Target, a MerR family transcriptional regulator from Syntrophobacteraceae: MIRLRRTSRLEAYLDVYDVAAETGVHPEFIRRLVRLGLLDPVEAREDERLLFEVSAVPLVRKIIRLRRDLGLNYAGIGVVLELMERIESLEAKIRELEGDLFE

Starting nanobody, numbered sequentially along the chain: QVQLQESGGGLVQAGGSLRLSCAASGSTGSILFMGWYRQAPGKEREFVAGIFVNGITNYADSVKGRFTISRDNAKNTVYLQMNSLKPEDTAVYYCAVLALKPGPSGGSILHEKAYWGQGTQVTVSS

Predicted complex (target, then binder):
């Protein structure tokens, strides 16, 4: 695990090998997901090195499950991830609005 | 628990048509994806066609132009219209769905789960 200071806070980041180890895949699989746009690294200021937020681990595990369980191609996996992100965003907004209500 | 009920399989002459149906019932939640897969004797299961809740479709190259997938979201049912059938289309056809469920701890986090049907035989005689 590599720690980098971004903006005014300290965050823990993972490199390609960390993510691969945590998810049980070869590092080249992680690089492929980045090339396909399914996994986004932290900003490209680290020219030669891919770094990821810790949330990349559960995301890669989800991609593996979708591939294993449904045999989706990577385009199909992309659609699922986009739909899930949209649903999660809308549900978070609903909870925020419900939390703002007085009786 | 999601249950899938497939129907419409059978024996058909080459060049003929069949229409498969698969209805999802039970505690389905939101169904993001419904798809058809097939497994011929001695071969691995392969993707045939799929349709997402937003209407995007995807087809295996071997069936493009001959098969059409559609869904009825109100009934949680997916259909596969199979035209111009060939002997190599002979297989057991499986329905699969991807559903979103609340997490095990009852929190707001959703997780995906795949469910599979028992399969229906399609046999295309030459």
């Amino acid at each position: 695990m590599i720690r980098l200071r971004r903006t005014s806070r300290l965050e823990a980041y993972l490199d390609v090998y960390d993510v691969a180890a945590e998810t049980g895949v070869h590092p080249e699989f992680i690089r492929r997901l980045v090339r396909l746009g399914l996994l986004d690294p932290v900003e490209a200021r680290e020219d030669e090195r891919l770094l990821f937020e810790v949330s990349a681990v559960p995301l890669v595990r989800k991609i593996i499950r979708l591939r294993r369980d449904l045999g989706l191609n990577y385009a199909g996996i992309g659609v699922v991830l986009e739909l899930m992100e949209r649903i999660e965003s809308l549900e978070a907004k609903i909870r925020e609005l419900e939390g703002d209500l007085f009786e | 628990q999601v249950q899938l009920q497939e129907s419409g399989g059978g024996l058909v002459q080459a060049g003929g048509s069949l229409r498969l149906s698969c209805a999802a019932s039970g505690s389905t939640g939101s169904i993001l994806f419904m798809g058809w897969y097939r497994q011929a004797p001695g071969k691995e299961r392969e993707f045939v066609a799929g349709i997402f809740v937003n209407g995007i479709t995807n087809y295996a190259d071997s069936v493009k132009g001959r098969f059409t997938i559609s869904r009825d979201n109100a009934k949680n049912t997916v259909y596969l219209q199979m035209n111009s059938l060939k002997p190599e289309d002979t297989a057991v056809y499986y329905c699969a769905v991807l559903a979103l469920k609340p997490g095990p701890s009852g929190g707001s986090i959703l997780h995906e789960k795949a469910y599979w049907g028992q399969g229906t035989q399609v046999t295309v005689s030459s």

All structures and binding outcomes described here are computed, not measured.

## Step 1

N58S+L98F alters the starting nanobody, the first template. Its N58 hydrogen-bonds to target N73, and its L98, in CDR3, lies against target L66, L70 and V80. The variant is far inferior by the score and cannot be placed reliably on the target. Phenylalanine may crowd this hydrophobic patch, although either substitution could be responsible.

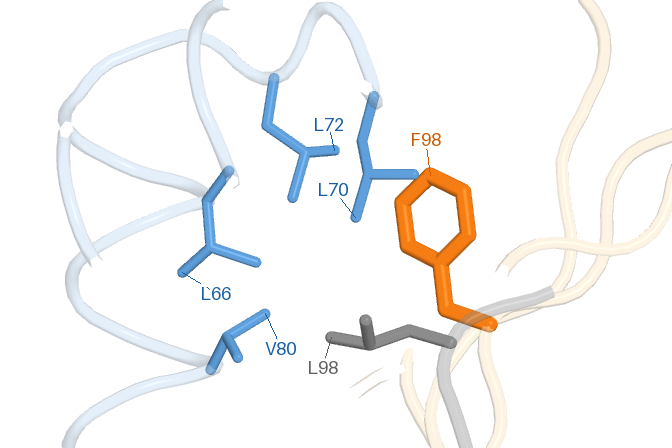
Binder L98F, with the old side chain gray and the new one orange, beside target L66, L70, L72 and V80 in blue. These views use one predicted model apiece and draw its polar contacts as dashes; only those that persist from model to model count as bonds in the text.

## Step 2

In F52K+L98I+S108Y, the original CDR2 residue F52 covers target G76, V79, V80 and L83, binder L98 meets the leucine-rich patch, and binder S108 grazes target E91 and R95. By the score, the result is far inferior. No dependable binding mode emerges, plausibly because lysine brings charge onto a nonpolar surface.

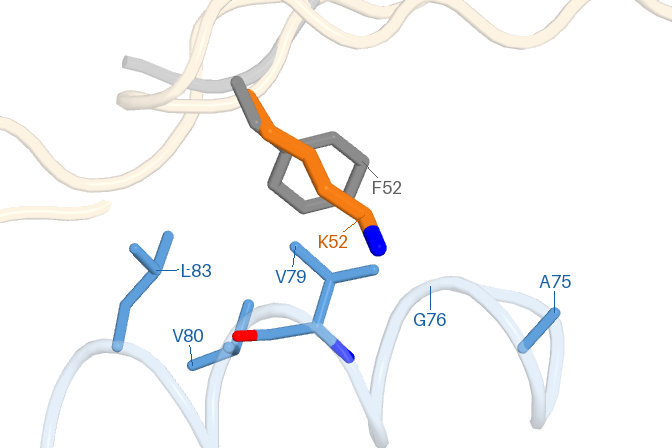
Binder F52K, overlaid on the template's pose, with target A75, G76, V79, V80 and L83.

## Step 3

N54V+N58S replaces two CDR2 asparagines, which respectively touch target L83 and hydrogen-bond to target N73. This pair scores as inferior, and its placement is uncertain. N58S also appears in step 1, suggesting that serine is too short to reach target N73, but it is not tested alone.

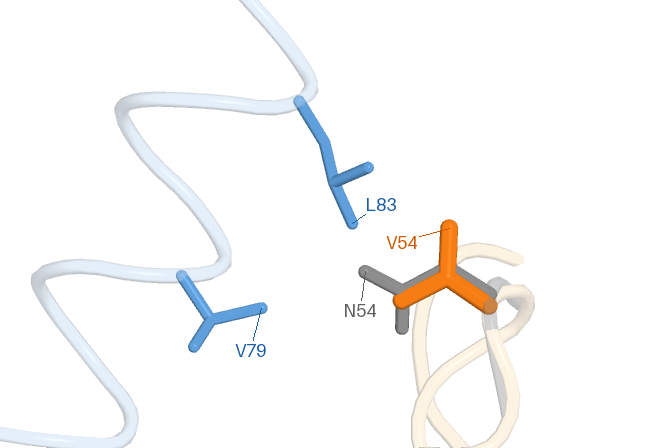
Binder N54V near target V79 and L83.

## Step 4

L32I+N58D changes a CDR1 leucine that skims target V80, L83, M84 and I87, together with the partner of target N73. The variant is superior by the score and becomes the template. Binder I32 keeps the same light contacts, while D58 only brushes target N73 in this model, so the contacts do not explain the gain.

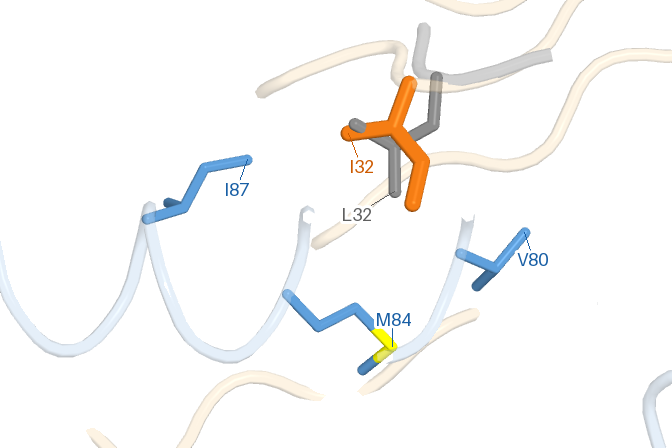
Binder L32I facing target V80, M84 and I87.

## Step 5

V53L+A99E+I109T involves V53 in CDR2, which rests on target L83, and two CDR3 residues without persistent contacts. Superior by the score, this combination is carried forward as the template. Binder L53 lightly touches target L83 and I87, binder T109 grazes target E88, and binder E99 remains free. These faint contacts single out no cause.

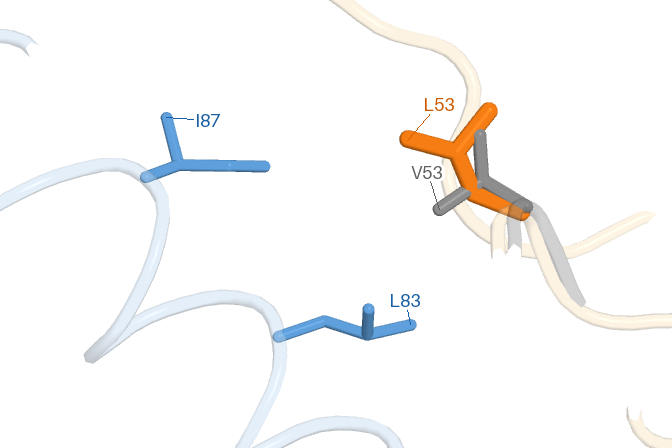
Binder V53L beside target L83 and I87.

## Step 6

A96M+L110H modifies CDR3. In the template, A96 grazes target L70, while L110 lies against target I87 and E88 and hydrogen-bonds to the latter through its own backbone. The score marks the variant as far inferior. Binder H110 hydrogen-bonds to target E91 but leaves I87. Binder M96 presses on target L70 while binder A114 and W116 lose it, despite gains elsewhere at target L66 and L72. Methionine may be displacing its neighbours.

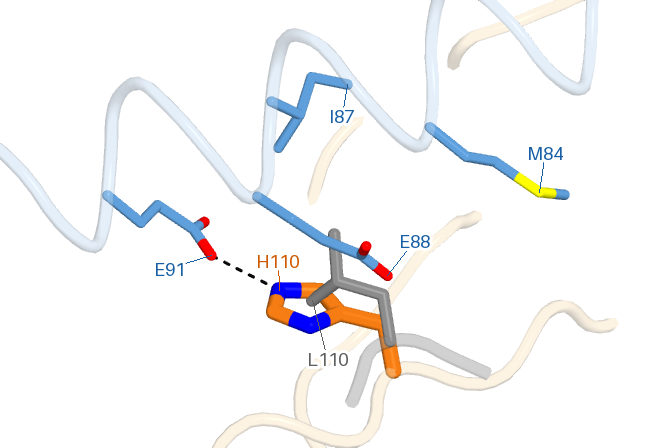
Binder L110H with target M84, I87, E88 and E91.

## Step 7

S30V+H111S replaces residues in CDR1 and CDR3 that have no stable target contact. Variant and template are comparable by the score, so the template stays. Binder V30 just reaches target I87, probably too lightly to matter, and binder S111 remains unengaged.

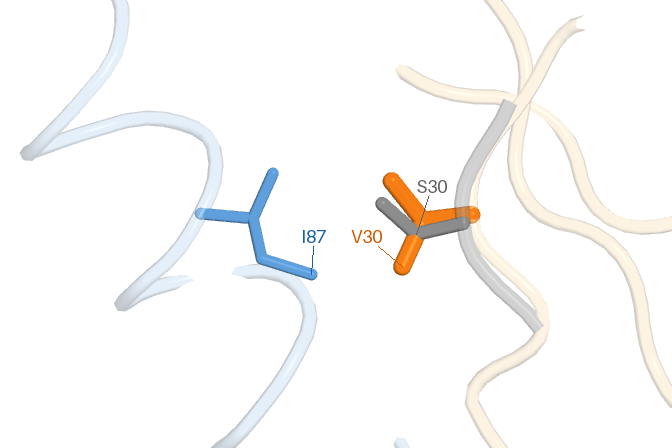
Binder S30V near target I87.

## Step 8

S30V+G103A+S105E combines the same CDR1 substitution with two in CDR3, all at positions lacking steady contacts. The score is essentially unchanged. Only binder V30 grazes the target, again at I87, which suggests that the other two positions contribute little.

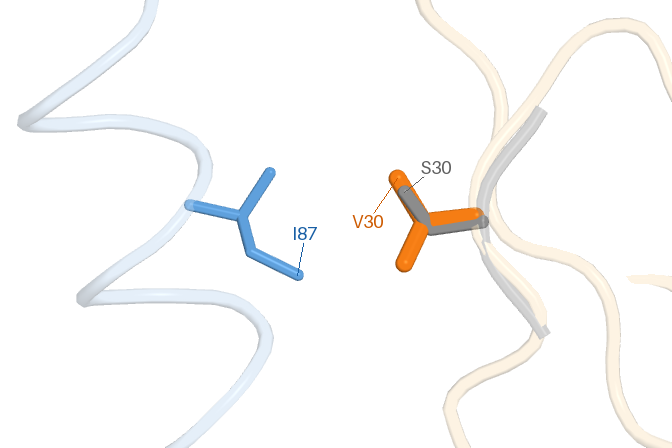
Target I87 alongside binder S30V.

## Step 9

Neither CDR3 residue replaced in S105E+H111S consistently touches the target. The pair scores level with the template. The new side chains also find no partner, the likely reason for their neutrality.

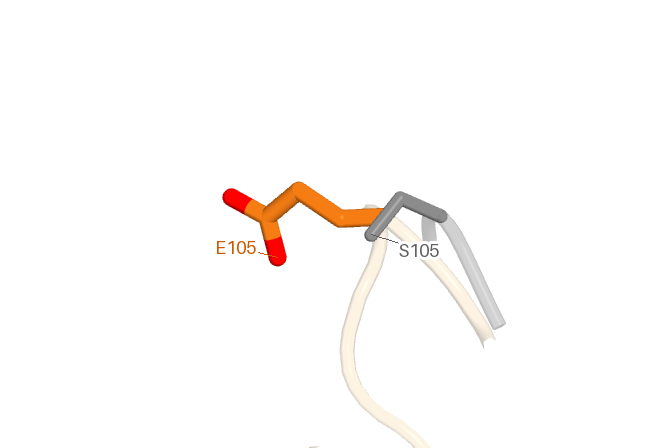
Binder S105E, with no target residue close enough to draw.

## Step 10

A96L+L110R replaces the alanine that skims target L70 and the leucine on target I87 and E88. The design is inferior by the score. Binder L96 settles against target L70, and binder R110 adds a salt bridge to target E91. Target L72 gains contacts, but the binder's D58, L98 and E112 lose target N73, V80 and K62, respectively. The larger residues may shift the interface at a cost exceeding these gains.

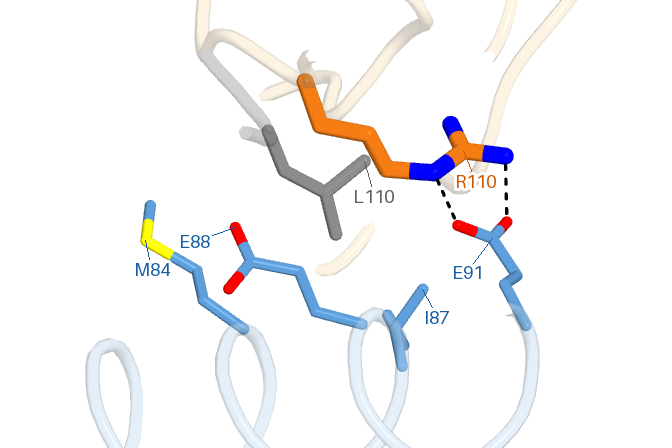
Binder L110R among target M84, I87, E88 and E91.

## Step 11

T28I+K101I+S105E affects one CDR1 and two CDR3 positions, none in lasting contact with the target. By the score, little changes. The new residues stay unengaged, and binder L100 loses its contact with target I87 at no evident cost.

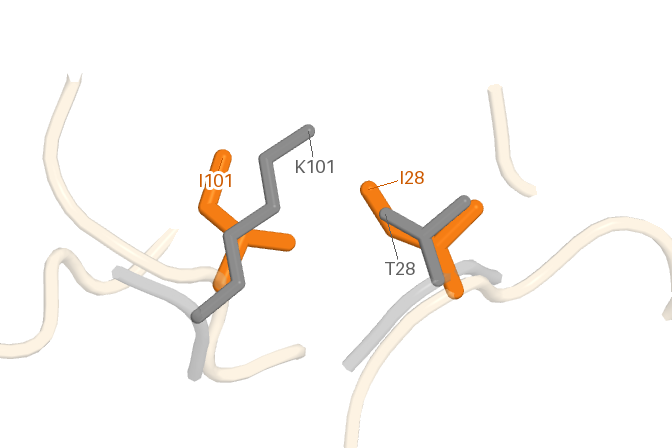
Binder T28I and K101I, with no target residue within drawing range.

## Step 12

K101I+S105E repeats the two noncontacting CDR3 substitutions without T28I. The variant scores on a par with the template. Binder L100 again parts from target I87, so that contact appears dispensable, and T28I seems to add nothing.

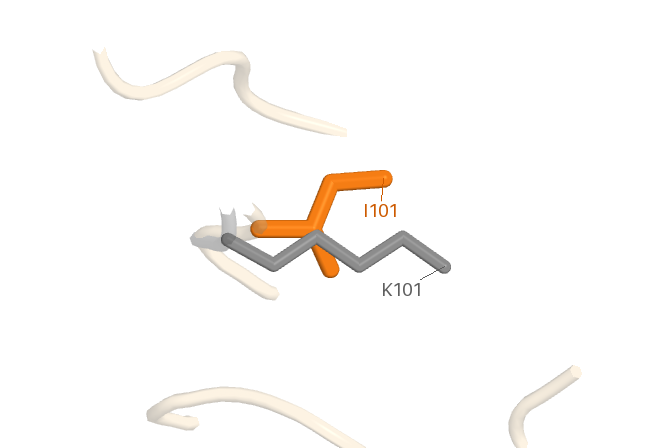
Binder K101I, with no target residue near enough to show.

## Step 13

Before I32T+S108V+L110F, the template's I32 rests on target M84, its S108 grazes target R95, and its L110 engages target I87 and E88. The combination proves inferior by the score. Binder T32 moves to target L83, and V108 brushes target E88. Binder F110 covers target M84, I87 and E88, with a backbone hydrogen bond to target K62. Binder E112 gains a salt bridge to that lysine, while binder F33 and L100 lose target L70 and I87, respectively. Polar threonine may suit this hydrophobic surface poorly, though its effect is not isolated.

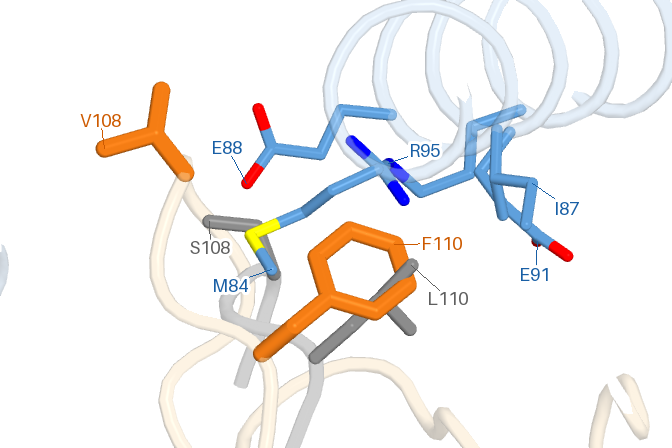
Binder L110F and S108V with target M84, I87, E88, E91 and R95.

## Step 14

P104D+S105E places acidic side chains at two CDR3 positions without regular target contact. The outcome is neither superior nor inferior by the score. Neither acid engages the target, consistent with a solvent-facing stretch of loop.

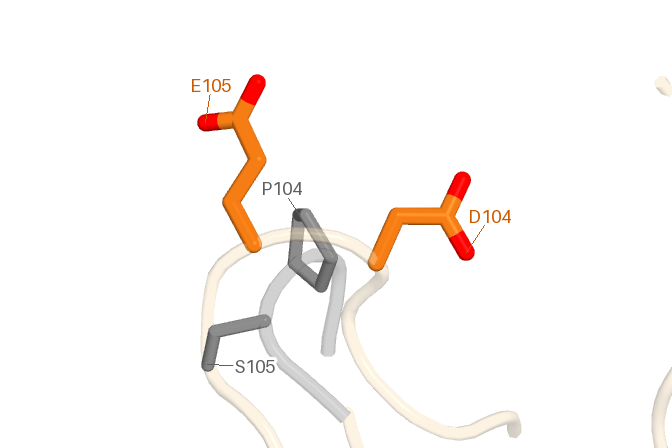
Binder P104D and S105E, too distant for any target residue to be drawn.

## Step 15

F33M+L110M replaces the CDR1 ring on target L70 and L72 and the CDR3 leucine on target I87 and E88. An inferior score results. Binder M33 only skims target L72, binder M110 retains only target E88, and binder E112 loses target K62. The flexible methionines probably cover the hydrophobic surface less well.

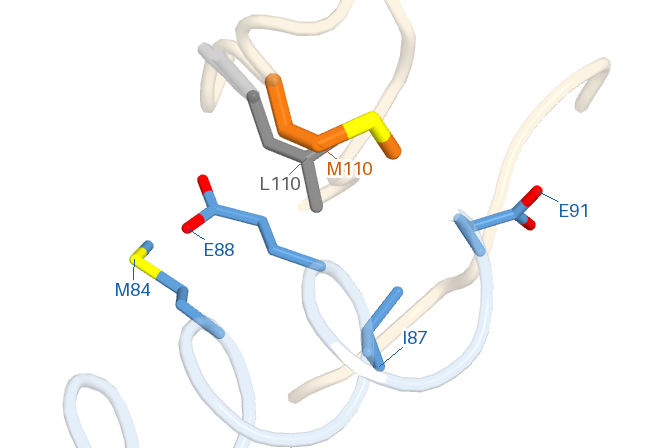
Binder L110M beside target M84, I87, E88 and E91.

## Step 16

F52G+L53E+D58E alters CDR2, where F52 spans target G76, V79, V80 and L83, L53 grazes target L83 and I87, and D58 hydrogen-bonds to target N73 in the current template. The variant is far inferior by the score, with no trustworthy placement. Removing the ring and adding charge beside a nonpolar helix face are both plausible causes.

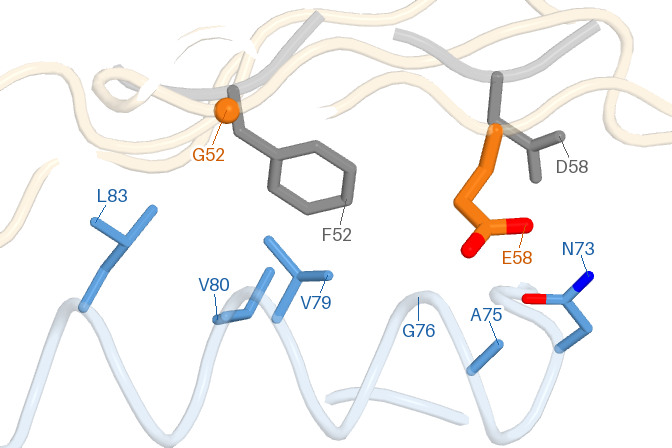
Binder F52G and D58E with target N73, A75, G76, V79, V80 and L83.

## Step 17

In N54F+S108V+A114D, the original residues respectively rest on target L83, brush target R95 and lie against target L70. The score rates this design far inferior. Its binding geometry is unresolved; burying aspartate against target L70 could be costly, as could the bulk of binder F54.

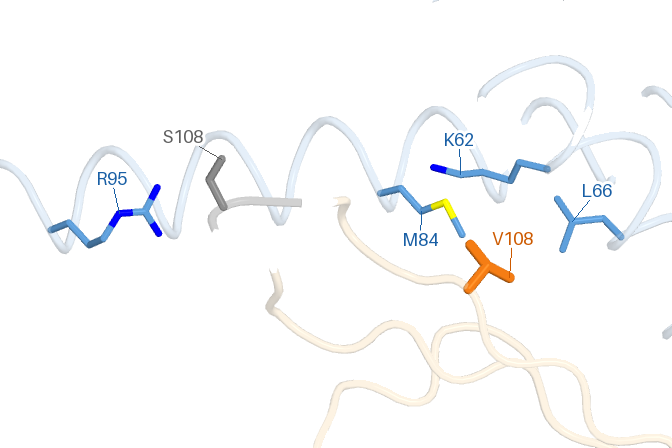
Binder S108V, overlaid on the template's pose, with target K62, L66, M84 and R95.

## Step 18

L110F+E112D changes the leucine on target I87 and E88 and a CDR3 glutamate that touches target K62 and M84 and forms a salt bridge with target R65. The score is about equal to the template's. Binder F110 meets target E88 and E91, and binder D112 keeps target M84 and the salt bridge, although binder F33 loses target L70. The conserved charge may explain the tolerance, and L110F alone seems unlikely to account for step 13.

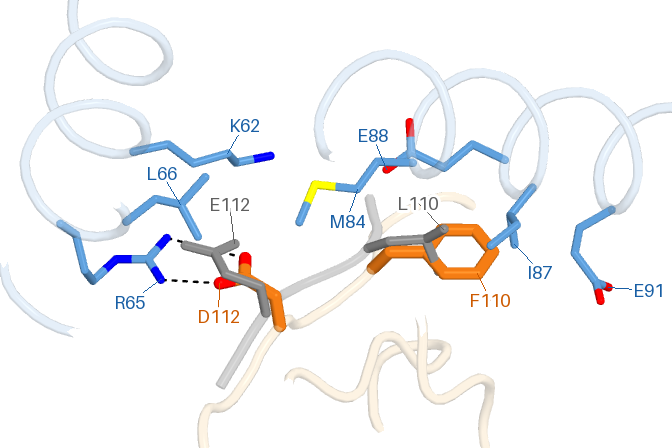
Binder L110F and E112D with target K62, R65, L66, M84, I87, E88 and E91.

## Final design and target preferences

The best design is the step 5 template, carrying L32I+V53L+N58D+A99E+I109T: QVQLQESGGGLVQAGGSLRLSCAASGSTGSIIFMGWYRQAPGKEREFVAGIFLNGITDYADSVKGRFTISRDNAKNTVYLQMNSLKPEDTAVYYCAVLELKPGPSGGSTLHEKAYWGQGTQVTVSS

It is far superior to the start by the score, and its interface is predicted with moderate confidence.

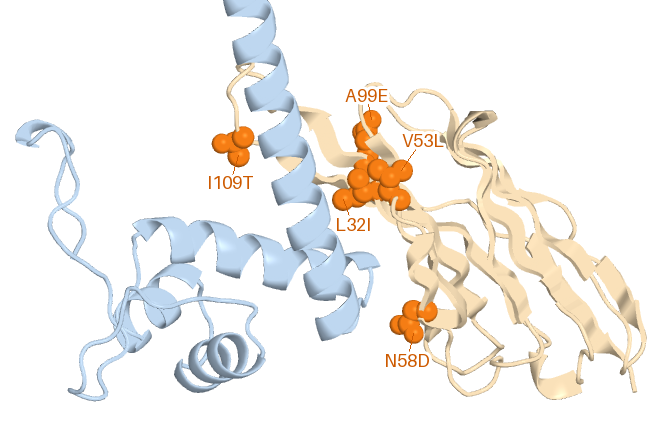
The final complex, with the target pale blue, the binder pale orange and side chains differing from the start as orange spheres.

The predictions favor hydrophobic coverage of two adjoining target surfaces. Binder F33, Y37, L98, A114 and W116 surround target L70, with Y37 and W116 also hydrogen-bonding to the target backbone. Along the target helix from G76 to E88, the binder presents aromatic F52, aliphatic I32, I56, L100 and L110, and compact N54.

The favored polar contacts join binder D58 to target N73 and an acid at binder position 112 to target R65. Leucine remains the choice at binder position 110, although phenylalanine is tolerated alongside E112D. Substitutions at binder positions 28, 30, 101, 103 to 105 and 111 barely affect predicted binding.

The predictions disfavor designs that remove the ring at binder position 33 or 52, enlarge A96, replace L98, put serine at 58, or bring polarity or charge to 32, 52, 53 or 114. Because these substitutions all occur in combinations, each individual preference remains an inference.